# Substitutions in a minibinder against Entamoeba ER membrane protein complex subunit 2

The binder covers a largely helical surface of ER membrane protein complex subunit 2 from Entamoeba, where nonpolar side chains lie among lysines and glutamines. It is a 73-residue miniprotein that meets this surface with its first two helices and the loop between them.

Target sequence: MDKVIIAEKSGNIENIEIAITEILKKDPINKEAIQRLIALRIQQGNNDEAISLLQKYNEIYMETQAFVQLAELYCTEVRYNDAFDIMQEVVMMEPSNFYMWQFAGEIALQLNAVKEARKMFLSACKLSDYKYVRALKSTVFVLGLSKESKTKSEAIAARLQQLLDEYQPSIDKQKRNFF

Starting binder sequence: STLARLFLALPPEAFLEAYSRFFEIYDSSGSAEETIARYQELVADIAERVDPSLRGEAAELLREASELARRSS

The predicted pose of the binder on its target:
Amino acid sequence: MDKVIIAEKSGNIENIEIAITEILKKDPINKEAIQRLIALRIQQGNNDEAISLLQKYNEIYMETQAFVQLAELYCTEVRYNDAFDIMQEVVMMEPSNFYMWQFAGEIALQLNAVKEARKMFLSACKLSDYKYVRALKSTVFVLGLSKESKTKSEAIAARLQQLLDEYQPSIDKQKRNFF
Amino acid sequence: STLARLFLALPPEAFLEAYSRFFEIYDSSGSAEETIARYQELVADIAERVDPSLRGEAAELLREASELARRSS
Repeated sequence: MDKVIIAEKSGNIENIEIAITEILKKDPINKEAIQRLIALRIQQGNNDEAISLLQKYNEIYMETQAFVQLAELYCTEVRYNDAFDIMQEVVMMEPSNFYMWQFAGEIALQLNAVKEARKMFLSACKLSDYKYVRALKSTVFVLGLSKESKTKSEAIAARLQQLLDEYQPSIDKQKRNFF
Repeated sequence: STLARLFLALPPEAFLEAYSRFFEIYDSSGSAEETIARYQELVADIAERVDPSLRGEAAELLREASELARRSS
């Protein structure tokens, strides 16, 4: 691993790949080496190989962060159905993580699955005690798309206005957003 | 979905203002020409308030609205 770190600081991609390959030759399931290879392939713009590596990684290491990274790559490749399938697993793995419900809802919106997006944004609102500004905005927007939910949309908009009037720190700054 | 991306990119105060204006446009009894003009003004105002990387999306919406206005006249 030290050779990988040294090669990464040099910026020489060939040396980085050689160092990673030496580790994987001896330990094919080396977690840190696979993670660094995924990062290298993304840096090179080889998202197809990064996706393949993440799929294999996720078969071995059941980690929420890696599942989310795979969903993000799918979104980059405009593979929203694949991203949504992965995020449905993520929300089951961490059902109280309102950031994950929000991301899943955003993907559903890209798929024009408005009813699914609505449910997921409402879950993000409820799980965050209606303090997650990004979820409140998303919920206001999708509920406002139909007359039957407009009154509820206005209620959520009033909650968002209340937060702004109270000058409370936004929790949006604590999580990186893909969209 | 382009409109959704623009709206949701706004800071919360600007979002609430834009949301209110958008649905006022739907409730108005103005002409098609007036409605499109108000929509174009709204999109232009949103474009000034979002990250510059999203101004291409705003320009696309404005082009579409101009095309619709030309056909409705």

All structures here are models, and every effect on binding is a computed estimate that has not been tested experimentally. Each mutant is built on and compared with the reference, the best design up to that point. Residues numbered above 100 belong to the target, and the rest to the binder.

## Mutant 1

L8->R/F15->K/A37->R/A65->S may well bind far less tightly than the reference, and its model has no reliable pose. In the reference, L8 of helix 1 rests against the target's K137, and F15 of helix 2 against K137, V140 and F141. Two new positive charges beside that lysine plausibly repel it and replace nonpolar packing. A37 and A65 have no stable target contacts, though an effect on the fold cannot be excluded.

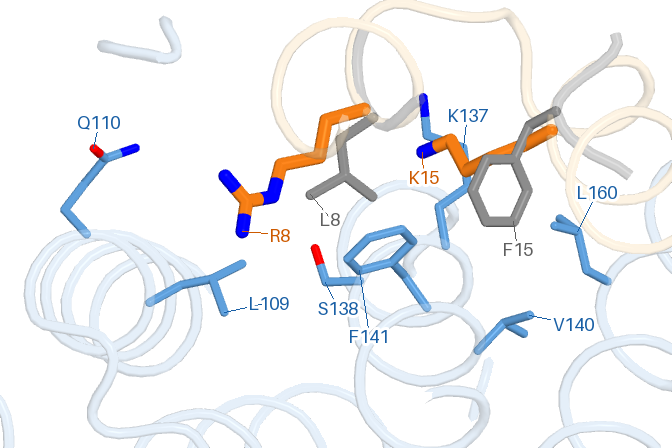
L8->R and F15->K near K137, V140 and F141, with old side chains gray, new ones orange and target residues blue. In every panel, a dashed line is a polar contact in that particular model; only those that persist from model to model count as bonds in the text.

## Mutant 2

With F7->V/F15->Y, binding is expected to decrease sharply, and no convincing complex forms. Both original rings lie against the target's F141. Valine shortens the reach from position 7, while tyrosine brings a hydroxyl into a mostly nonpolar contact. Either could be responsible.

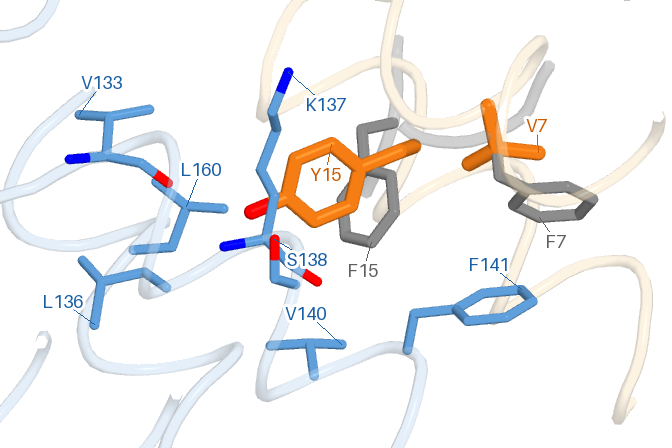
F7->V and F15->Y with target K137, V140 and F141.

## Mutant 3

For L8->F, predicted binding deteriorates. The ring keeps the backbone hydrogen bond to the target's K137 and trades packing against that lysine for L109, S138 and F141, while the binder's F15 loses touch with F141. The two binder rings may compete for space, but the contacts do not clearly explain the decline.

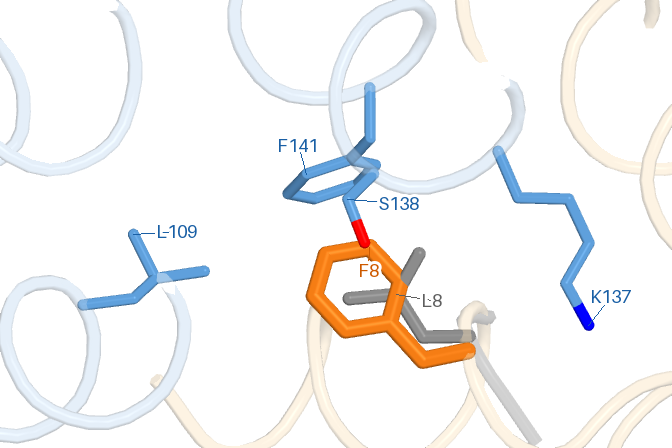
L8->F with target L109, K137, S138 and F141.

## Mutant 4

The complex bearing S1->D/P12->R is predicted to be much looser, with no dependable pose. S1 only grazes the target's Q110, whereas P12, at the start of helix 2, sits against V133 and L164. A long, charged arginine seems poorly suited to that hydrophobic patch, although the aspartate may also contribute.

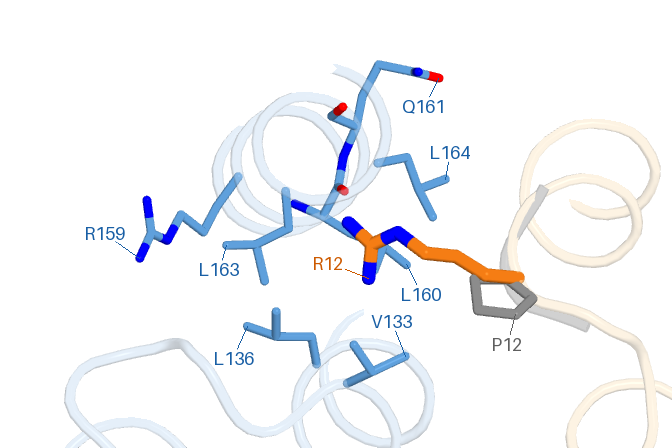
P12->R with target V133, L160 and L164.

## Mutant 5

A4->Q seems to diminish predicted affinity greatly, leaving the binder without a settled position. The methyl group of A4 in helix 1 fits against the target's L109 and F141. This lone substitution suggests that the spot has little tolerance for a longer, polar side chain.

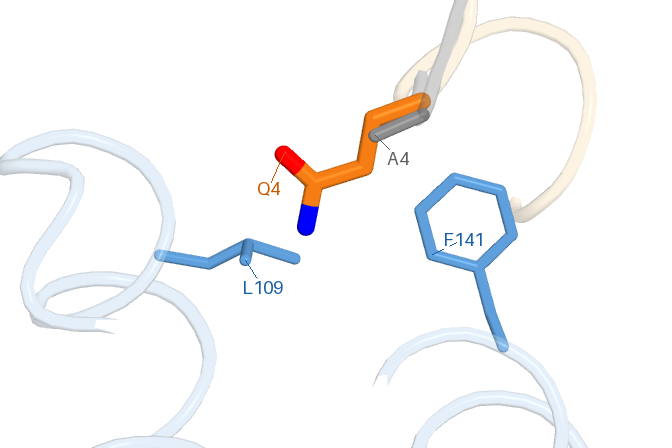
A4->Q with target L109 and F141.

## Mutant 6

A4->I/E13->Y/F15->Y/D27->E may well bind much more weakly, and its modeled placement is uncertain. Isoleucine adds bulk beside the target's L109 and F141, and tyrosines replace both E13, which touches L164, and the central F15. Glutamate keeps the charge of D27 but lengthens the side chain that forms a salt bridge with the target's K150. Crowding is a plausible cause, but no single substitution can be blamed.

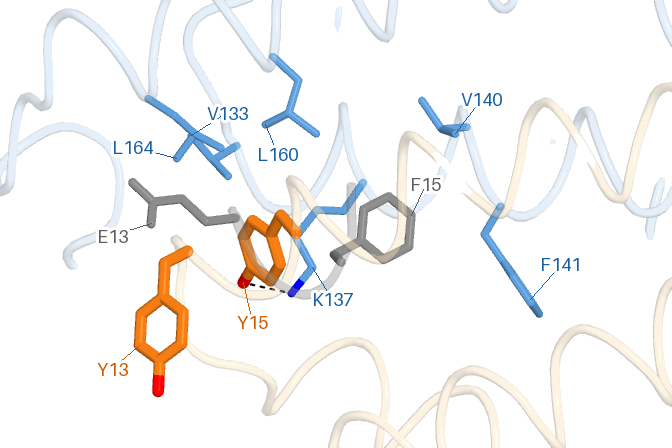
E13->Y and F15->Y with target K137, V140, F141 and L164.

## Mutant 7

Once S1->M is introduced, binding is expected to increase. Where serine merely brushes the target's Q110, methionine packs against F141 and forms a main-chain hydrogen bond with L109. The binder's L8 also gains contact with S138. A flexible, nonpolar side chain probably anchors the N-terminus by extending the cluster around F141. This mutant becomes the reference.

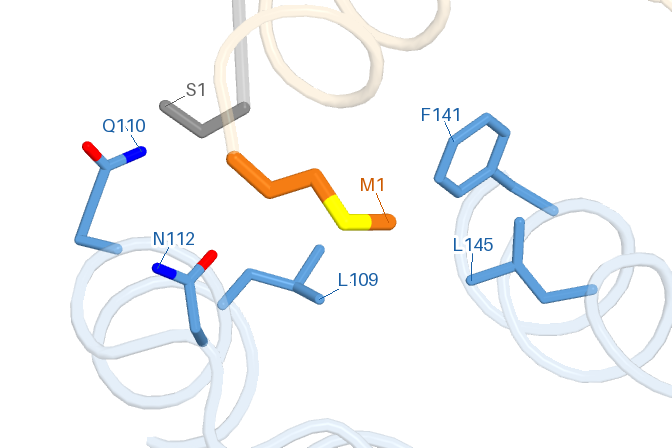
S1->M with target L109, Q110 and F141.

## Mutant 8

For M1->Q/R5->K/L16->Y/F23->Y, predicted binding deteriorates severely, and no credible pose remains. Glutamine makes the new anchor polar, and tyrosine may be too large where L16 nestles against the target's A157, L160 and Q161. The substitutions at R5, which rests on Q110, and F23, which rests on K150, are chemically milder, but their effects cannot be separated from the others.

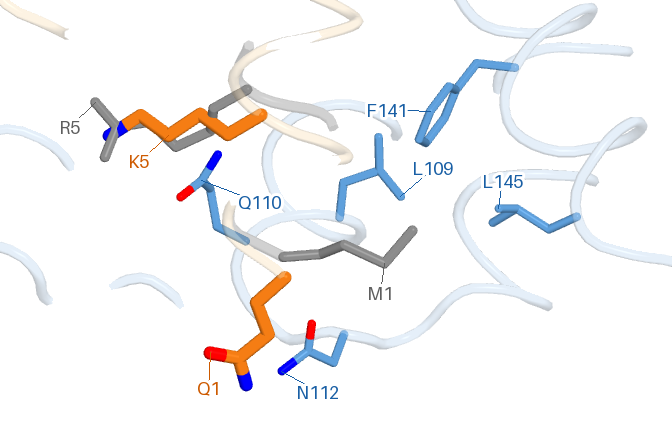
M1->Q and R5->K with target L109, Q110 and F141.

## Mutant 9

The complex bearing A4->K/R5->E/Y19->L/F23->E is expected to be far looser, and the model cannot place the binder reliably. Lysine puts length and charge beside the target's F141, a likely problem given A4->Q. Leucine cannot make the hydrogen bond from Y19 to the target's S153, and glutamates replace the side chains lying against Q110 and K150. Any of these may contribute.

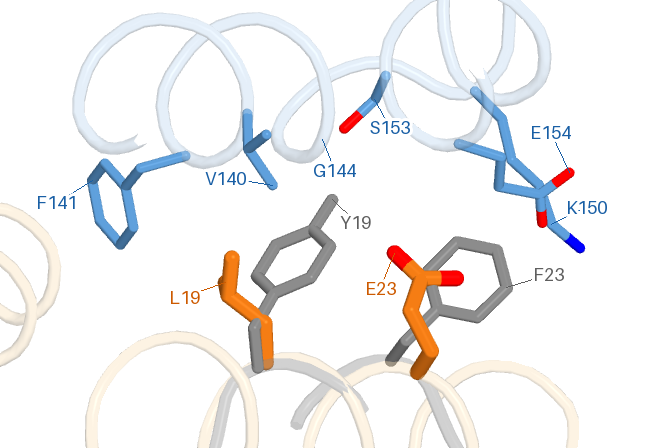
Y19->L and F23->E with target V140, K150 and S153.

## Mutant 10

M1->F/F15->W seems to lower predicted affinity steeply, with no well-defined complex. Both positions stay hydrophobic, and both border the target's F141 in the reference. A rigid ring may not fit where methionine does, and an indole may overfill the space by K137 and V140, so shape appears to matter as well as hydrophobicity.

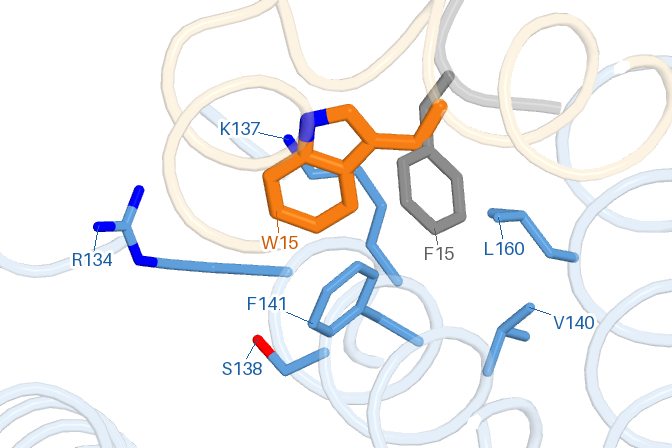
F15->W with target K137, V140 and F141.

## Mutant 11

L8->F/E13->G may well bind more tightly in the model, and it becomes the reference. F8 now reaches the target's E106, L109, F121, S138 and F141, with backbone hydrogen bonds to R134 and K137. G13 retains only a faint contact with L164. Elsewhere on the binder, R5 gains F179, P12 and F15 gain L160, and F15 again loses F141.

L8->F by itself is unfavorable in mutant 3, which has S1 and E13. Glycine, the N-terminal methionine or both may let the ring settle deeper, so the gain belongs to the combination.

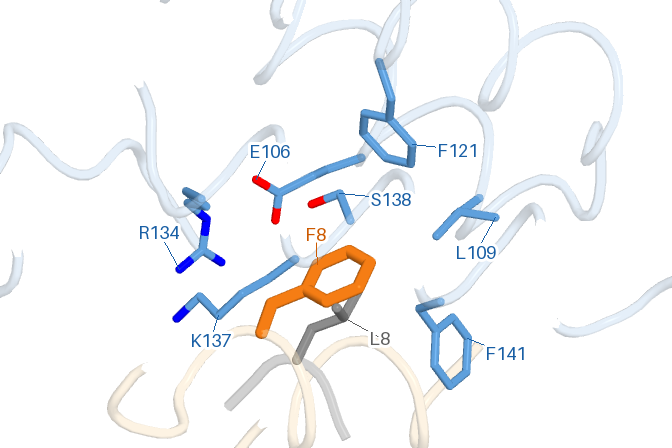
L8->F with target E106, L109, F121, S138 and F141.

## Mutant 12

With Y19->M, binding is expected to fall substantially. Y19 in helix 2 packs against the target's V140 and hydrogen-bonds to S153. The mutant adopts a different pose, in which M19 meets Y130 instead. In this background, the ring and its hydroxyl apparently help hold the binder in register.

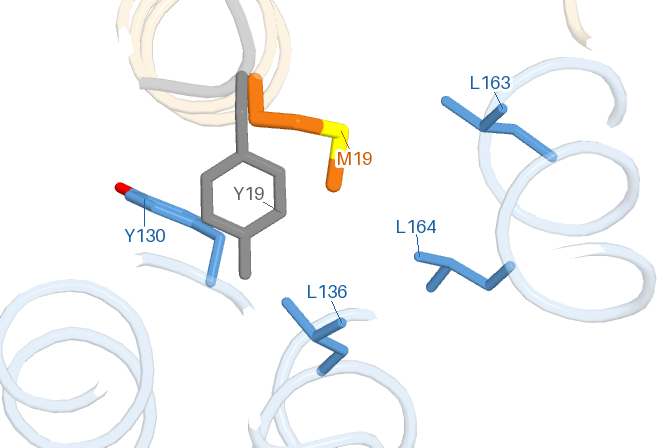
Y19->M with target Y130, L136 and L164.

## Mutant 13

For Y26->K, predicted binding improves, and the substitution is carried forward. Y26 in helix 2 only skims the target's L145, and lysine makes similarly light contact with G144 and L145. The binder's F15 regains F141. A flexible, charged residue may suit this edge of the interface, but such small contact changes leave the gain largely unexplained.

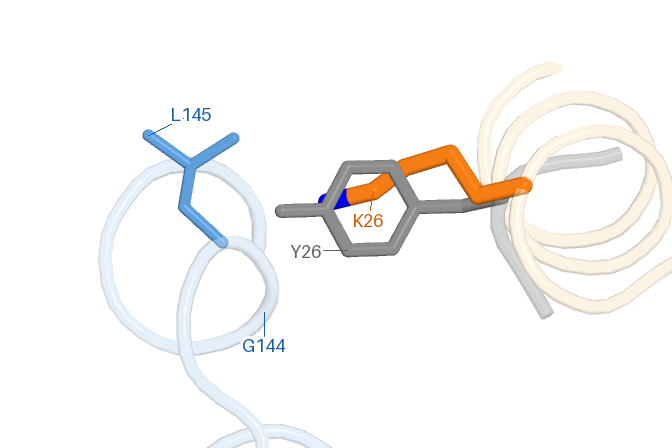
Y26->K with target G144 and L145.

## Mutant 14

The complex bearing F7->M/L10->P/F15->L/F23->G is predicted to be much weaker, and its pose is unresolved. Three rings disappear: F7 from the target's F141, F15 from K137, V140, F141 and L160, and F23 from G144. Proline may also distort the loop where the backbone of L10 bonds to K137, and glycine may destabilize helix 2. Their separate shares are unknown.

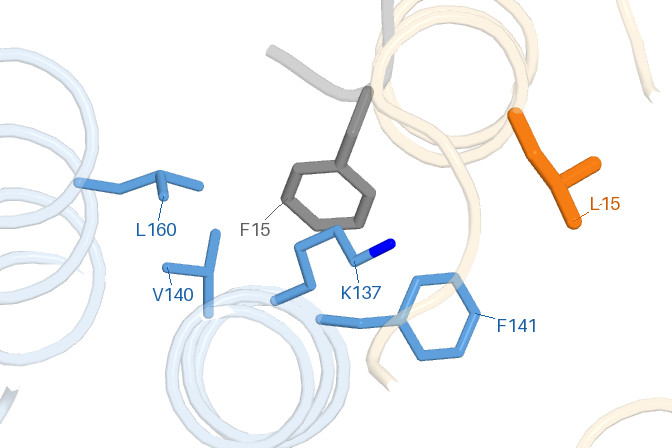
F15->L with target K137, V140, F141 and L160.

## Mutant 15

P12->V/Y19->M/F23->Q/Q40->K seems to enhance predicted affinity, and it becomes the reference. V12 keeps the target's L160 and L164, exchanges V133 for I171, and adds a backbone hydrogen bond to D172, perhaps using the amide hydrogen that proline lacks. M19 gives up the bond to S153 and packs against V140 and F141, while the binder's F15 loses F141.

Q23 replaces packing on the target's G144 with a hydrogen bond to its backbone. The binder's K26 now bonds to the main chain of G144 and L145, and the backbone of M1 to Q110. Position 40, in helix 3, makes no lasting target contact before or after. The new bonds may compensate for Y19->M, which is costly alone in mutant 12, but no substitution can be credited individually.

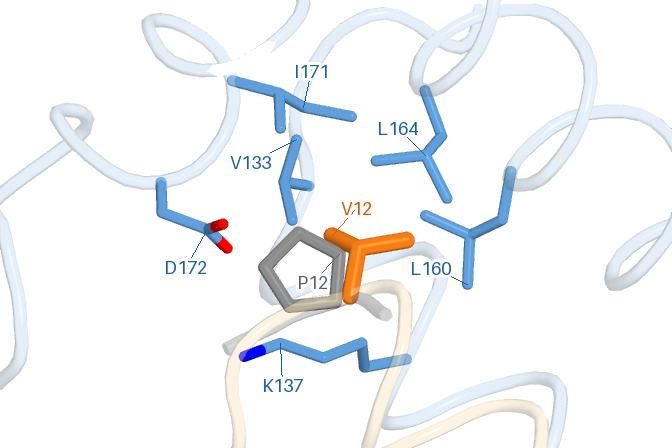
P12->V with target L160, L164, I171 and D172.

## Mutant 16

Taken alone, F8->R is predicted to bind far less tightly, with no trustworthy pose. F8 fills the site formed by the target's E106, L109, F121, S138 and F141. Despite the nearby glutamate, arginine probably cannot replace that packing, and it brings positive charge close to K137.

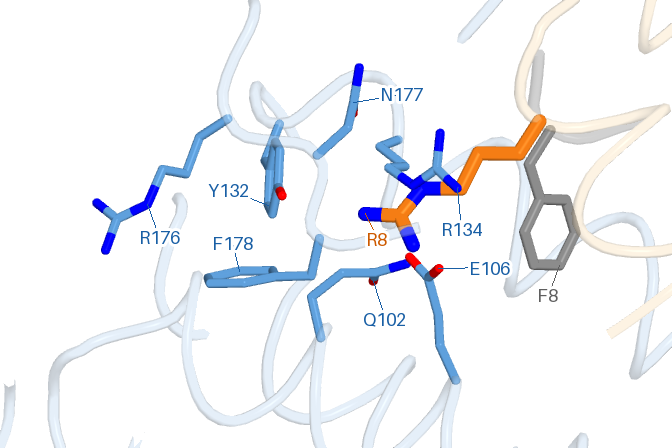
F8->R with target E106, Y132 and R134.

## The final design and what the target favors

The best design is mutant 15, which is predicted to bind far better than the start and has a confidently modeled interface. It carries S1->M/L8->F/P12->V/E13->G/Y19->M/F23->Q/Y26->K/Q40->K.

Final binder sequence: MTLARLFFALPVGAFLEAMSRFQEIKDSSGSAEETIARYKELVADIAERVDPSLRGEAAELLREASELARRSS

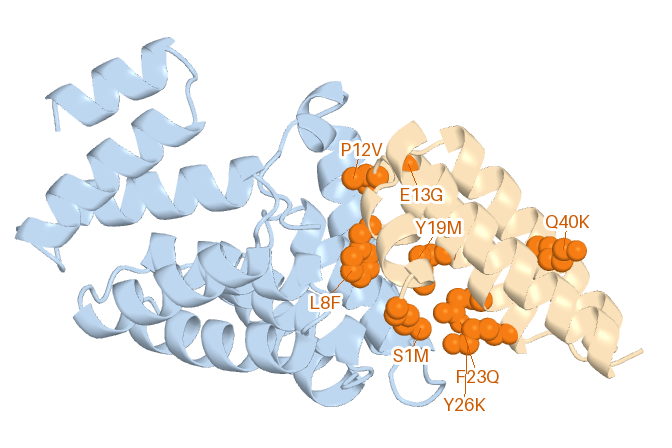
The final complex, with the target pale blue, the binder pale orange and side chains that differ from the start as orange spheres.

The predictions favor a nonpolar cluster around the target's F141, built from the binder's M1, L3, A4, F7, F8 and M19. Position 1 benefits from methionine, and position 4 appears to need a small side chain. F8 reaches toward the target's L109 and F121, and the backbones of F8 and L10 hold K137.

Along helix 2, the models favor compact hydrophobic residues at 12 and 16 against the target's L160 and its neighbors, and phenylalanine at 15 against K137, V140 and L160. Toward the edge they favor polar side chains: Q23 and K26 bond to the target backbone at G144 and L145, and D27 pairs with K150.

The predictions disfavor glutamine at 4 and arginine at 8. Every mutant that enlarges A4 or replaces F7 or F15 also fares much worse, although F7 and F15 are only ever changed alongside other residues. F8 and M19 appear in improved designs only together with other substitutions, so neither should be assumed to help alone.